Minibinder mutations against a Bacteroides YbjN domain-containing protein

The binder covers a surface of loops and flanking helices on its target, a YbjN domain-containing protein from Bacteroides. The loops offer backbone groups, a methionine and aromatic rings, while a helix near the C-terminus mixes hydrophobic and charged side chains.

Target sequence: MKTVDKAFEILRNEGFVPKQEEFGISFKYQMATVLMLDNENDENFFNMVLPYIYEVDEENELDVLRAVNKINNEMKVVKLVVNEGNVWVCFEAEIEPEAVMEELVRFAVPTVCEARVRFYDALKNSENA

Starting design, a 77-residue minibinder with three helices: RELKVDPDEPVTEDQIREIIEEAFGLDPNSPAFQRSLDLIQAHNDIFYKMFAEALELAKKGRGSFSFARFKEAVAAQ

Here is the predicted structure of the unmutated complex.
């Protein structure tokens, strides 16, 4: 069973309402749209992302990159990237087939959302300075 | 995205249920939905202030709500 198929059932059991997508899964969590991306080449790859959390332009790029770097230095297991003019939060891991997926999902979902919250806080403080 | 909260009016149970389902993505029949509803109803004023701020930011594509921070604000009361 692929990682995304296991995660779908876990999310349903937790009370969320995941949708099947061509790329994997989408679901709402605390005003975020969270995606899980299916990896055709590795069914044991856990790939959870928050896409498009902040638009980057020439005026804000330095402030954004500084906030991204701050959160990446503060948090483990998660990374923020600028991709195609936008900030993404990424939680990526190679997992064992026997991994306890319930615990991984319960950890990953709040972790990506915490990274988003910290990013907005860091960016707001930068703009006020 | 069509959630509407008027800062000058009391937040009704129906509005809270809509927020939990549409913005927080919880199945109305799940235990997690009911736990969220109970907590929000018990601390309506704190929730409303935090959610109204999040909605204003959402108009700019930056909407973010943290239930963990909501719980922290409740505990600090």
């Amino acid at each position: 069973m692929k990682t995304v198929d296991k995660a779908f059932e876990i999310l349903r059991n937790e009370g969320f309402v995941p949708k099947q997508e061509e790329f994997g899964i989408s679901f709402k969590y605390q005003m975020a749209t969270v995606l899980m991306l299916d990896n055709e080449n590795d069914e044991n790859f856990f790939n959870m992302v928050l896409p498009y959390i902040y638009e980057v332009d020439e005026e804000n790029e330095l402030d954004v990159l500084r906030a991204v770097n701050k959160i990446n230095n503060e948090m483990k297991v998660v990374k923020l990237v600028v991709n195609e003019g936008n900030v993404w939060v990424c939680f990526e891991a190679e997992i064992e087939p026997e991994a306890v997926m319930e615990e991984l999902v319960r950890f990953a979902v709040p972790t990506v959302c915490e990274a988003r919250v910290r990013f907005y806080d860091a960016l707001k403080n930068s703009e006020n300075a | 995205r069509e959630l509407k909260v008027d800062p000058d009016e009391p937040v009704t149970e129906d509005q809270i249920r809509e927020i939990i389902e549409e913005a927080f993505g919880l199945d109305p029949n799940s235990p997690a939905f009911q736990r969220s509803l109970d907590l929000i109803q018990a601390h309506n004023d704190i929730f409303y202030k935090m959610f109204a701020e999040a909605l204003e930011l959402a108009k700019k594509g930056r909407g973010s709500f943290s239930f963990a921070r909501f719980k922290e604000a409740v505990a600090a009361q």

All structures and binding effects described here are computed, with none measured by experiment. Each mutant is made from the best design so far and compared with it, and its mutations are carried forward only where stated.

1. L26Y+E53N comes out far behind the starting design in the prediction. Binder L26, in the loop after helix 1, originally rests against target G15 and F16, while binder E53 in helix 2 only grazes target K124. The mutant cannot be placed reliably on the target. Tyrosine may be too bulky for the leucine's site, but the two mutations cannot be judged separately.

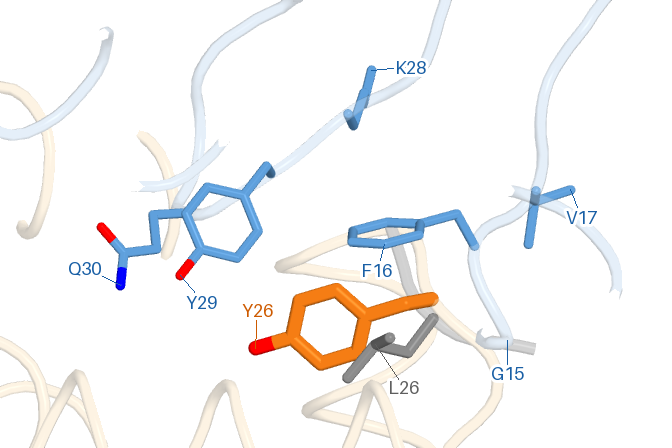
L26Y with target G15, F16, V17, K28, Y29 and Q30; close-ups show the old side chain in gray, the new one in orange and target residues in blue. Each close-up shows one of several predicted models, with close polar atoms joined by dashes; some don't hold up in repeat predictions, and the text doesn't count them.

2. With D27H+R69M, computed binding goes down. In the binder's loop, H27 keeps the backbone hydrogen bond to target G15 but trades a salt bridge with target R12 for packing against V17. In binder helix 3, M69 loses the arginine's hold on target V117 and D121. Each mutation removes a charge pair, so either could contribute.

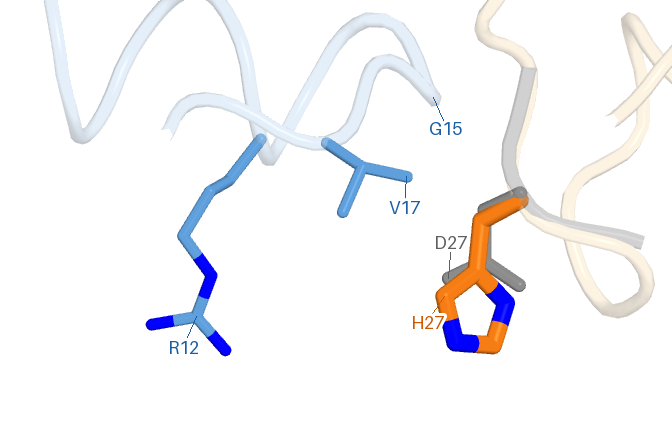
D27H with target R12, G15 and V17.

3. D27L+L55T is predicted to destabilize the complex greatly. Binder L27 retains the backbone bond to target G15 and lies against G15 and V17, but has no charge to pair with target R12. Binder position 55 only brushes target M31, before and after. Other contacts shift, with binder R62 leaving target Y54 and binder F65 leaving target M31. Threonine, a poor helix former, may also unsettle helix 2.

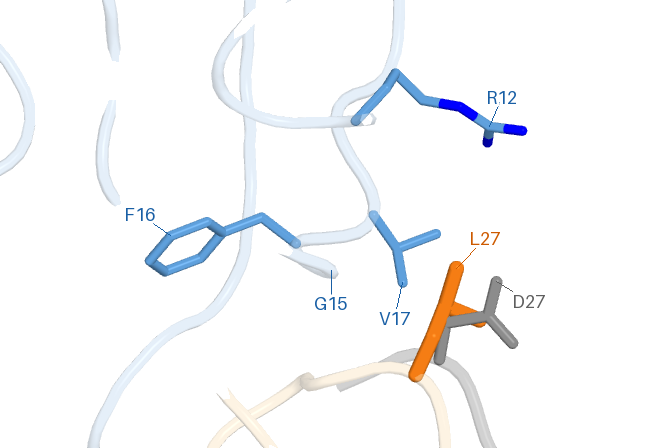
D27L with target R12, G15, F16 and V17.

4. K60E leaves computed binding about the same and is not kept. Neither side chain at this position in binder helix 2 makes lasting contact with the target, which probably explains why a charge reversal is tolerated. A salt bridge appears between binder R62 and target E127, without evident benefit.

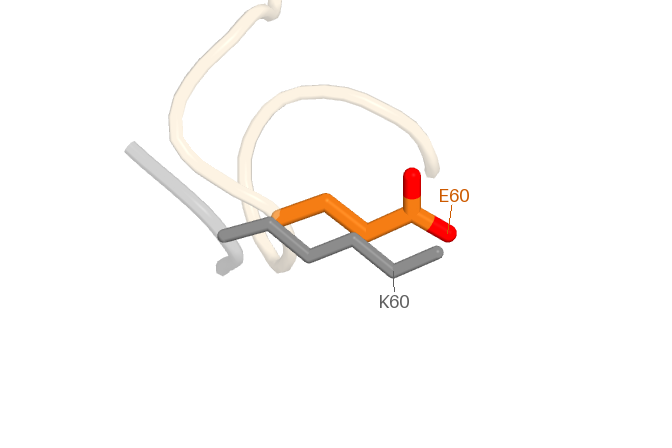
K60E, with no target residue near enough to draw.

5. L26Y+F67L is strongly disfavored by the calculation. Beforehand, binder L26 sits against target G15 and F16, and binder F67 in helix 3 has a backbone hydrogen bond with target Q30. Afterward, no dependable arrangement of the complex emerges. A second poor result casts suspicion on L26Y, although it again has a partner that could be responsible.

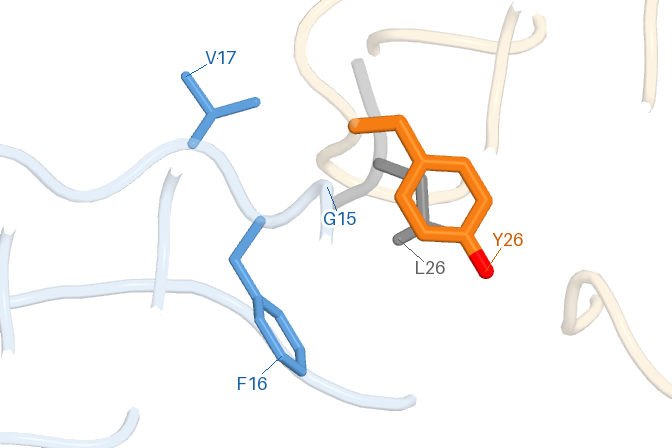
L26Y with target G15, F16 and V17.

6. L26Q+A54F sends computed binding sharply down. Glutamine puts a polar amide where binder L26 meets target G15 and F16, and phenylalanine puts a large ring where the small binder A54 meets target M31. Lost hydrophobic packing and crowding are both plausible causes, but the modelled complex is too uncertain to distinguish them.

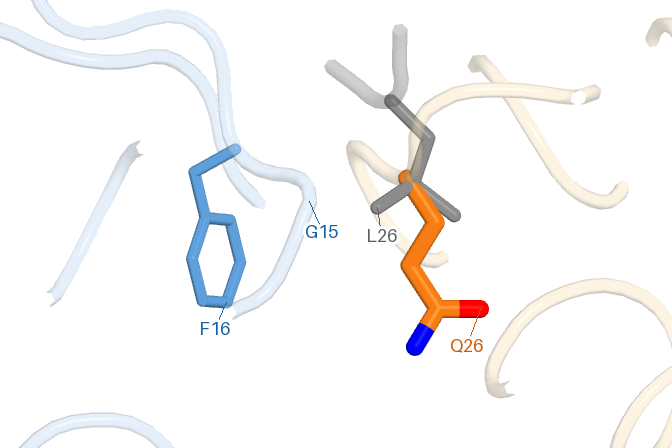
L26Q with target G15 and F16.

7. D27L+S64A is predicted to diminish binding. Binder L27 again gives up the salt bridge to target R12 while holding the backbone bond to G15. In the loop before helix 3, binder A64 keeps the serine's contact with target Y120 and adds R116. Elsewhere, binder A54 and R62 part from target M31 and Y54, respectively. The missing bridge is common to mutants 2, 3 and 7, which suggests that it matters.

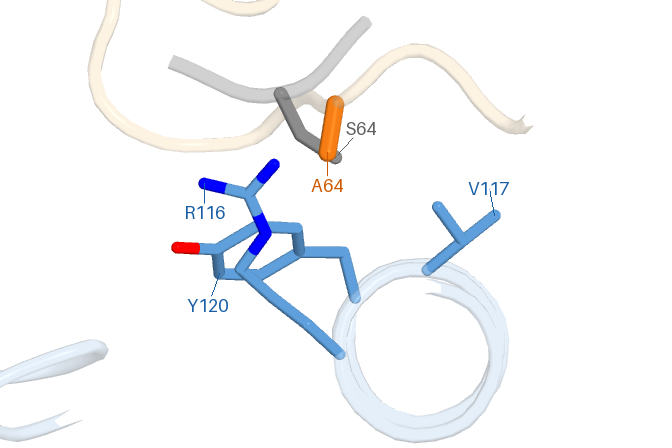
S64A with target R116, V117 and Y120.

8. A23L+L39F comes out ahead in the prediction and becomes the best design so far. In binder helix 1, L23 preserves the alanine's backbone hydrogen bond with target M31, and its longer hydrophobic side chain now also lies against that methionine. Binder position 39 has no persistent target contact with either residue, though phenylalanine might alter the binder's internal packing. The gain belongs to the pair, and both are carried forward.

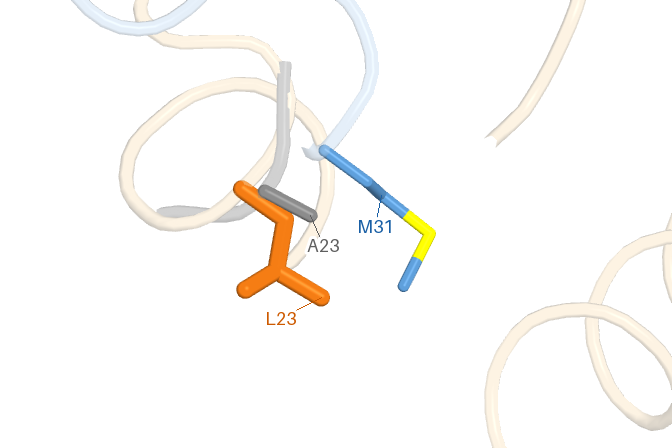
A23L with target M31.

9. R62M is predicted to boost binding and is kept. The arginine in this binder loop leans on target Y54, whereas methionine reaches Y54, Y120, L123 and K124. A flexible, uncharged side chain appears to suit this patch of aromatic rings, a leucine and a lysine's hydrocarbon stem. Binder L57 also gains contact with target K124. The improvement comes even though binder F24 and F51 lose their packing against target M31, and binder F65 loses a backbone bond to target Q30.

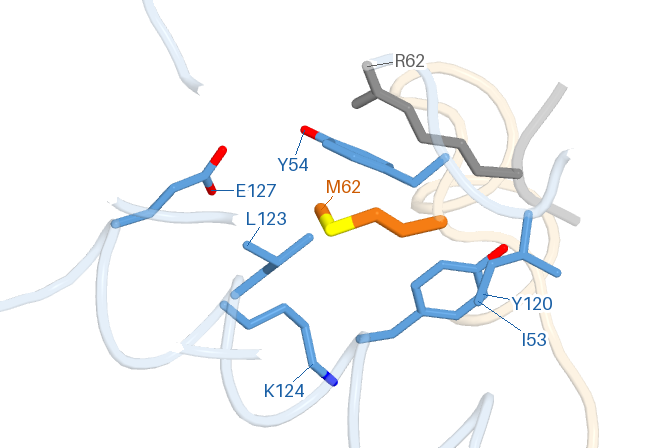
R62M with target I53, Y54, Y120, L123, K124 and E127.

10. E22N+F67S falls far behind in the prediction. Binder E22 has only a glancing contact with target K28 to lose, while binder F67 supplies the backbone bond to target Q30. No trustworthy binding geometry is found for the mutant. Serine could make the same backbone bond, so if position 67 is responsible, the missing ring is the likelier cause.

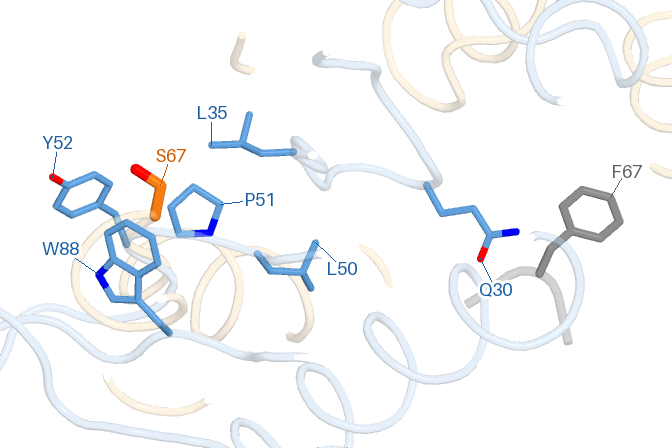
F67S, overlaid on the earlier design's pose, with target Q30, L35, L50, P51, Y52 and W88.

11. With S64K, computed binding goes down steeply. Binder S64 nestles against target Y120, but lysine extends instead to target V117 and forms a salt bridge with D121. Meanwhile, binder D27 loses its bridge to target R12, binder L57 leaves target K124, and binder M62 leaves target L123. The long side chain seems to shift the binder, costing more than the new charge pair returns.

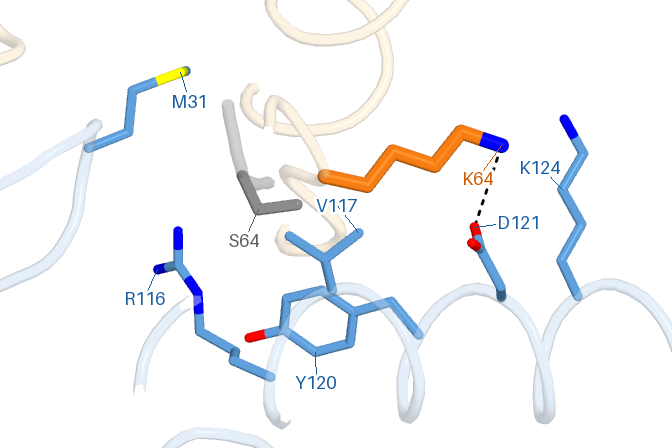
S64K with target M31, R116, V117, Y120, D121 and K124.

12. F51I+S64A is favored by the calculation, and both mutations join the best design so far. Binder position 51, in helix 2, skims target M31 with either side chain, and binder A64 sits against target Y120 as the serine does. These contacts do not explain the gain. Alanine is small and less polar, which may suit the aromatic neighbor, but neither mutation is tested alone.

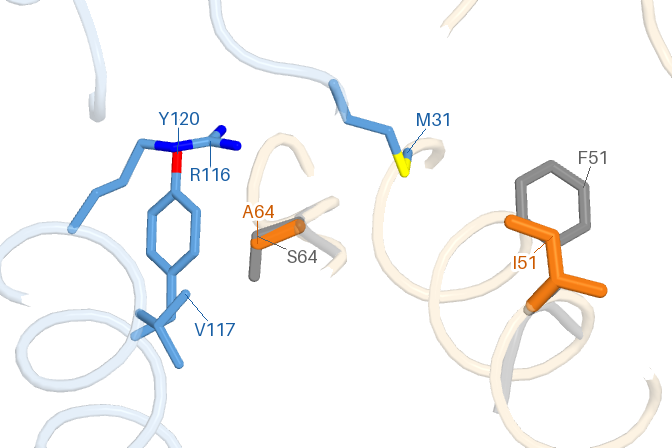
S64A and F51I with target M31, R116, V117 and Y120.

13. F67N+R69P is predicted to destabilize the complex severely. In the best design so far, binder F67 bonds to target Q30 through the backbone, and binder R69 pairs with target E114 and D121 while lying across V117, despite the nearby positive R118. The mutant's position on the target is unresolved. It lacks both the ring and the charge, and proline may also distort helix 3.

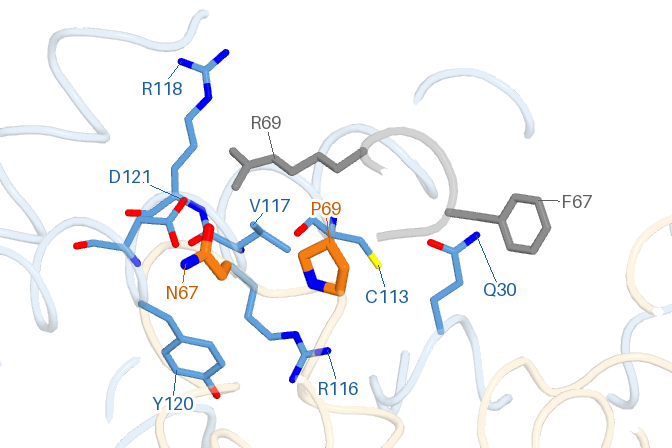
R69P and F67N, overlaid on the earlier design's pose, with target Q30, C113, R116, V117, R118, Y120 and D121.

14. L26F+S66T comes out behind in the prediction. Binder F26 still meets target F16 but no longer G15, and binder T66 adds only a faint contact with target C113 to those with Q30 and V117. Binder F24 and F67 gain interactions with target Q30, but binder L23 stops packing against target M31 and binder D27 loses its bridge to target R12. The larger ring may displace the loop, although S66T could share the blame.

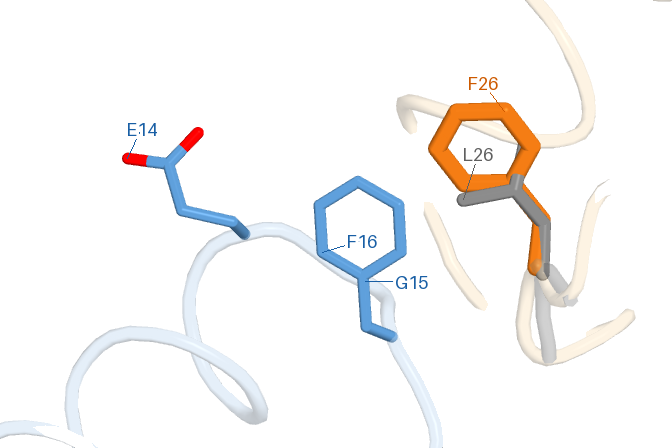
L26F with target E14, G15 and F16.

15. L23D makes little difference to computed binding, so leucine stays. Binder D23 loses the packing against target M31 but maintains the backbone hydrogen bond to it. This suggests that the side chain matters little here, and it cautions against crediting the gain in mutant 8 to leucine's extra contact.

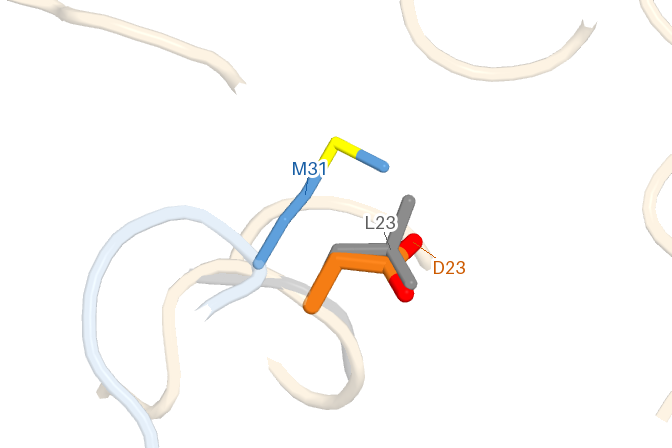
L23D with target M31.

16. R69M on its own is predicted to diminish binding. Binder M69 cannot form the arginine's salt bridges with target E114 and D121, and it hardly reaches V117. A positive charge appears useful beside these acidic residues, even with target R118 close by. The same exchange is favored at binder position 62, where the surroundings are more hydrophobic.

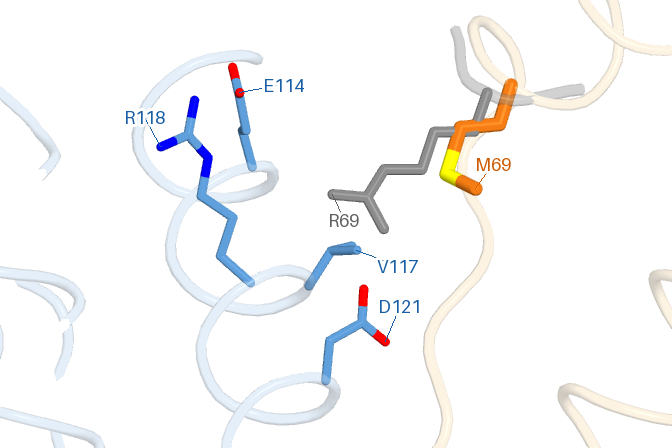
R69M with target E114, V117, R118 and D121.

17. F67A is heavily disfavored by the calculation. Removing this one ring leaves the binder without a credible placement on the target. The backbone bond between binder F67 and target Q30 does not account for that, since alanine could make it too. The ring may instead hold helix 3 and the preceding loop in the shape that fits the target.

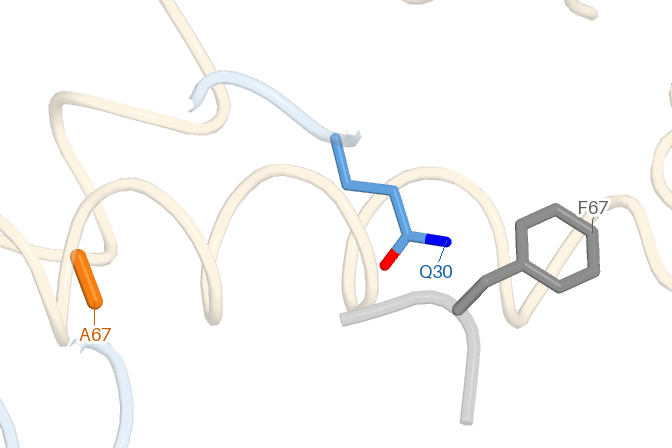
F67A, overlaid on the earlier design's pose, with target Q30.

18. K4N comes out about level in the prediction and is not carried forward. This loop position near the binder's N-terminus forms no stable target contact as lysine or as asparagine, so its charge seems to contribute little.

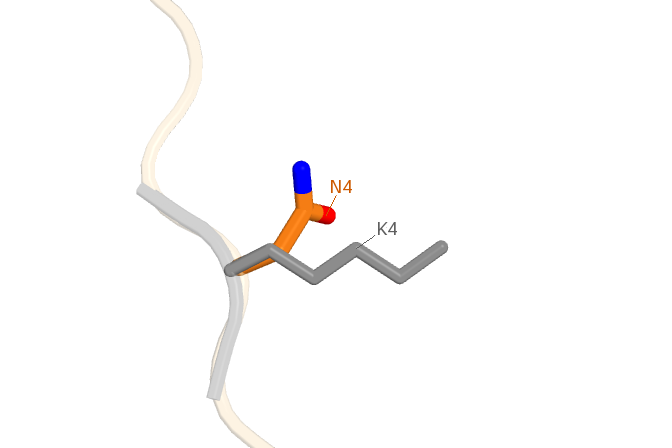
K4N, with no target residue near enough to draw.

The best design overall is mutant 12, which carries A23L+L39F+F51I+R62M+S64A. It comes out far ahead of the starting design in the prediction, and its interface is modelled with confidence.

Final sequence: RELKVDPDEPVTEDQIREIIEELFGLDPNSPAFQRSLDFIQAHNDIFYKMIAEALELAKKGMGAFSFARFKEAVAAQ

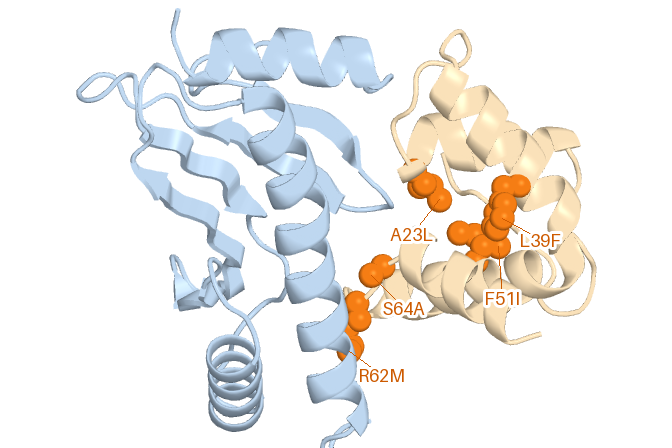
The whole final complex, with the target in pale blue, the binder in pale orange and side chains that differ from the start as orange spheres.

Along the target's loops, the predictions favor backbone hydrogen bonds supported by hydrophobic packing. Binder positions 23 and 67 bond to target M31 and Q30, respectively, with binder A54 and F65 against the methionine and binder F24 against the glutamine. Position 23 accepts leucine or aspartate, whereas position 67 favors keeping its phenylalanine. Leucine at binder position 26 suits target G15 and F16, and aspartate at 27 complements target R12, though both conclusions rest on paired mutations.

Along the target's C-terminal helix, the predictions favor methionine at binder position 62 for the patch around target Y54 and Y120, a small residue at 64 against target Y120, and arginine at 69 for target E114 and D121. Binder G63 adds a backbone bond to target R116. The changes to avoid, by the same calculations, are removing the ring at binder position 67, neutralizing 69 or probably 27, placing a long charged side chain at 64 and, less certainly, putting an aromatic or polar residue at 26.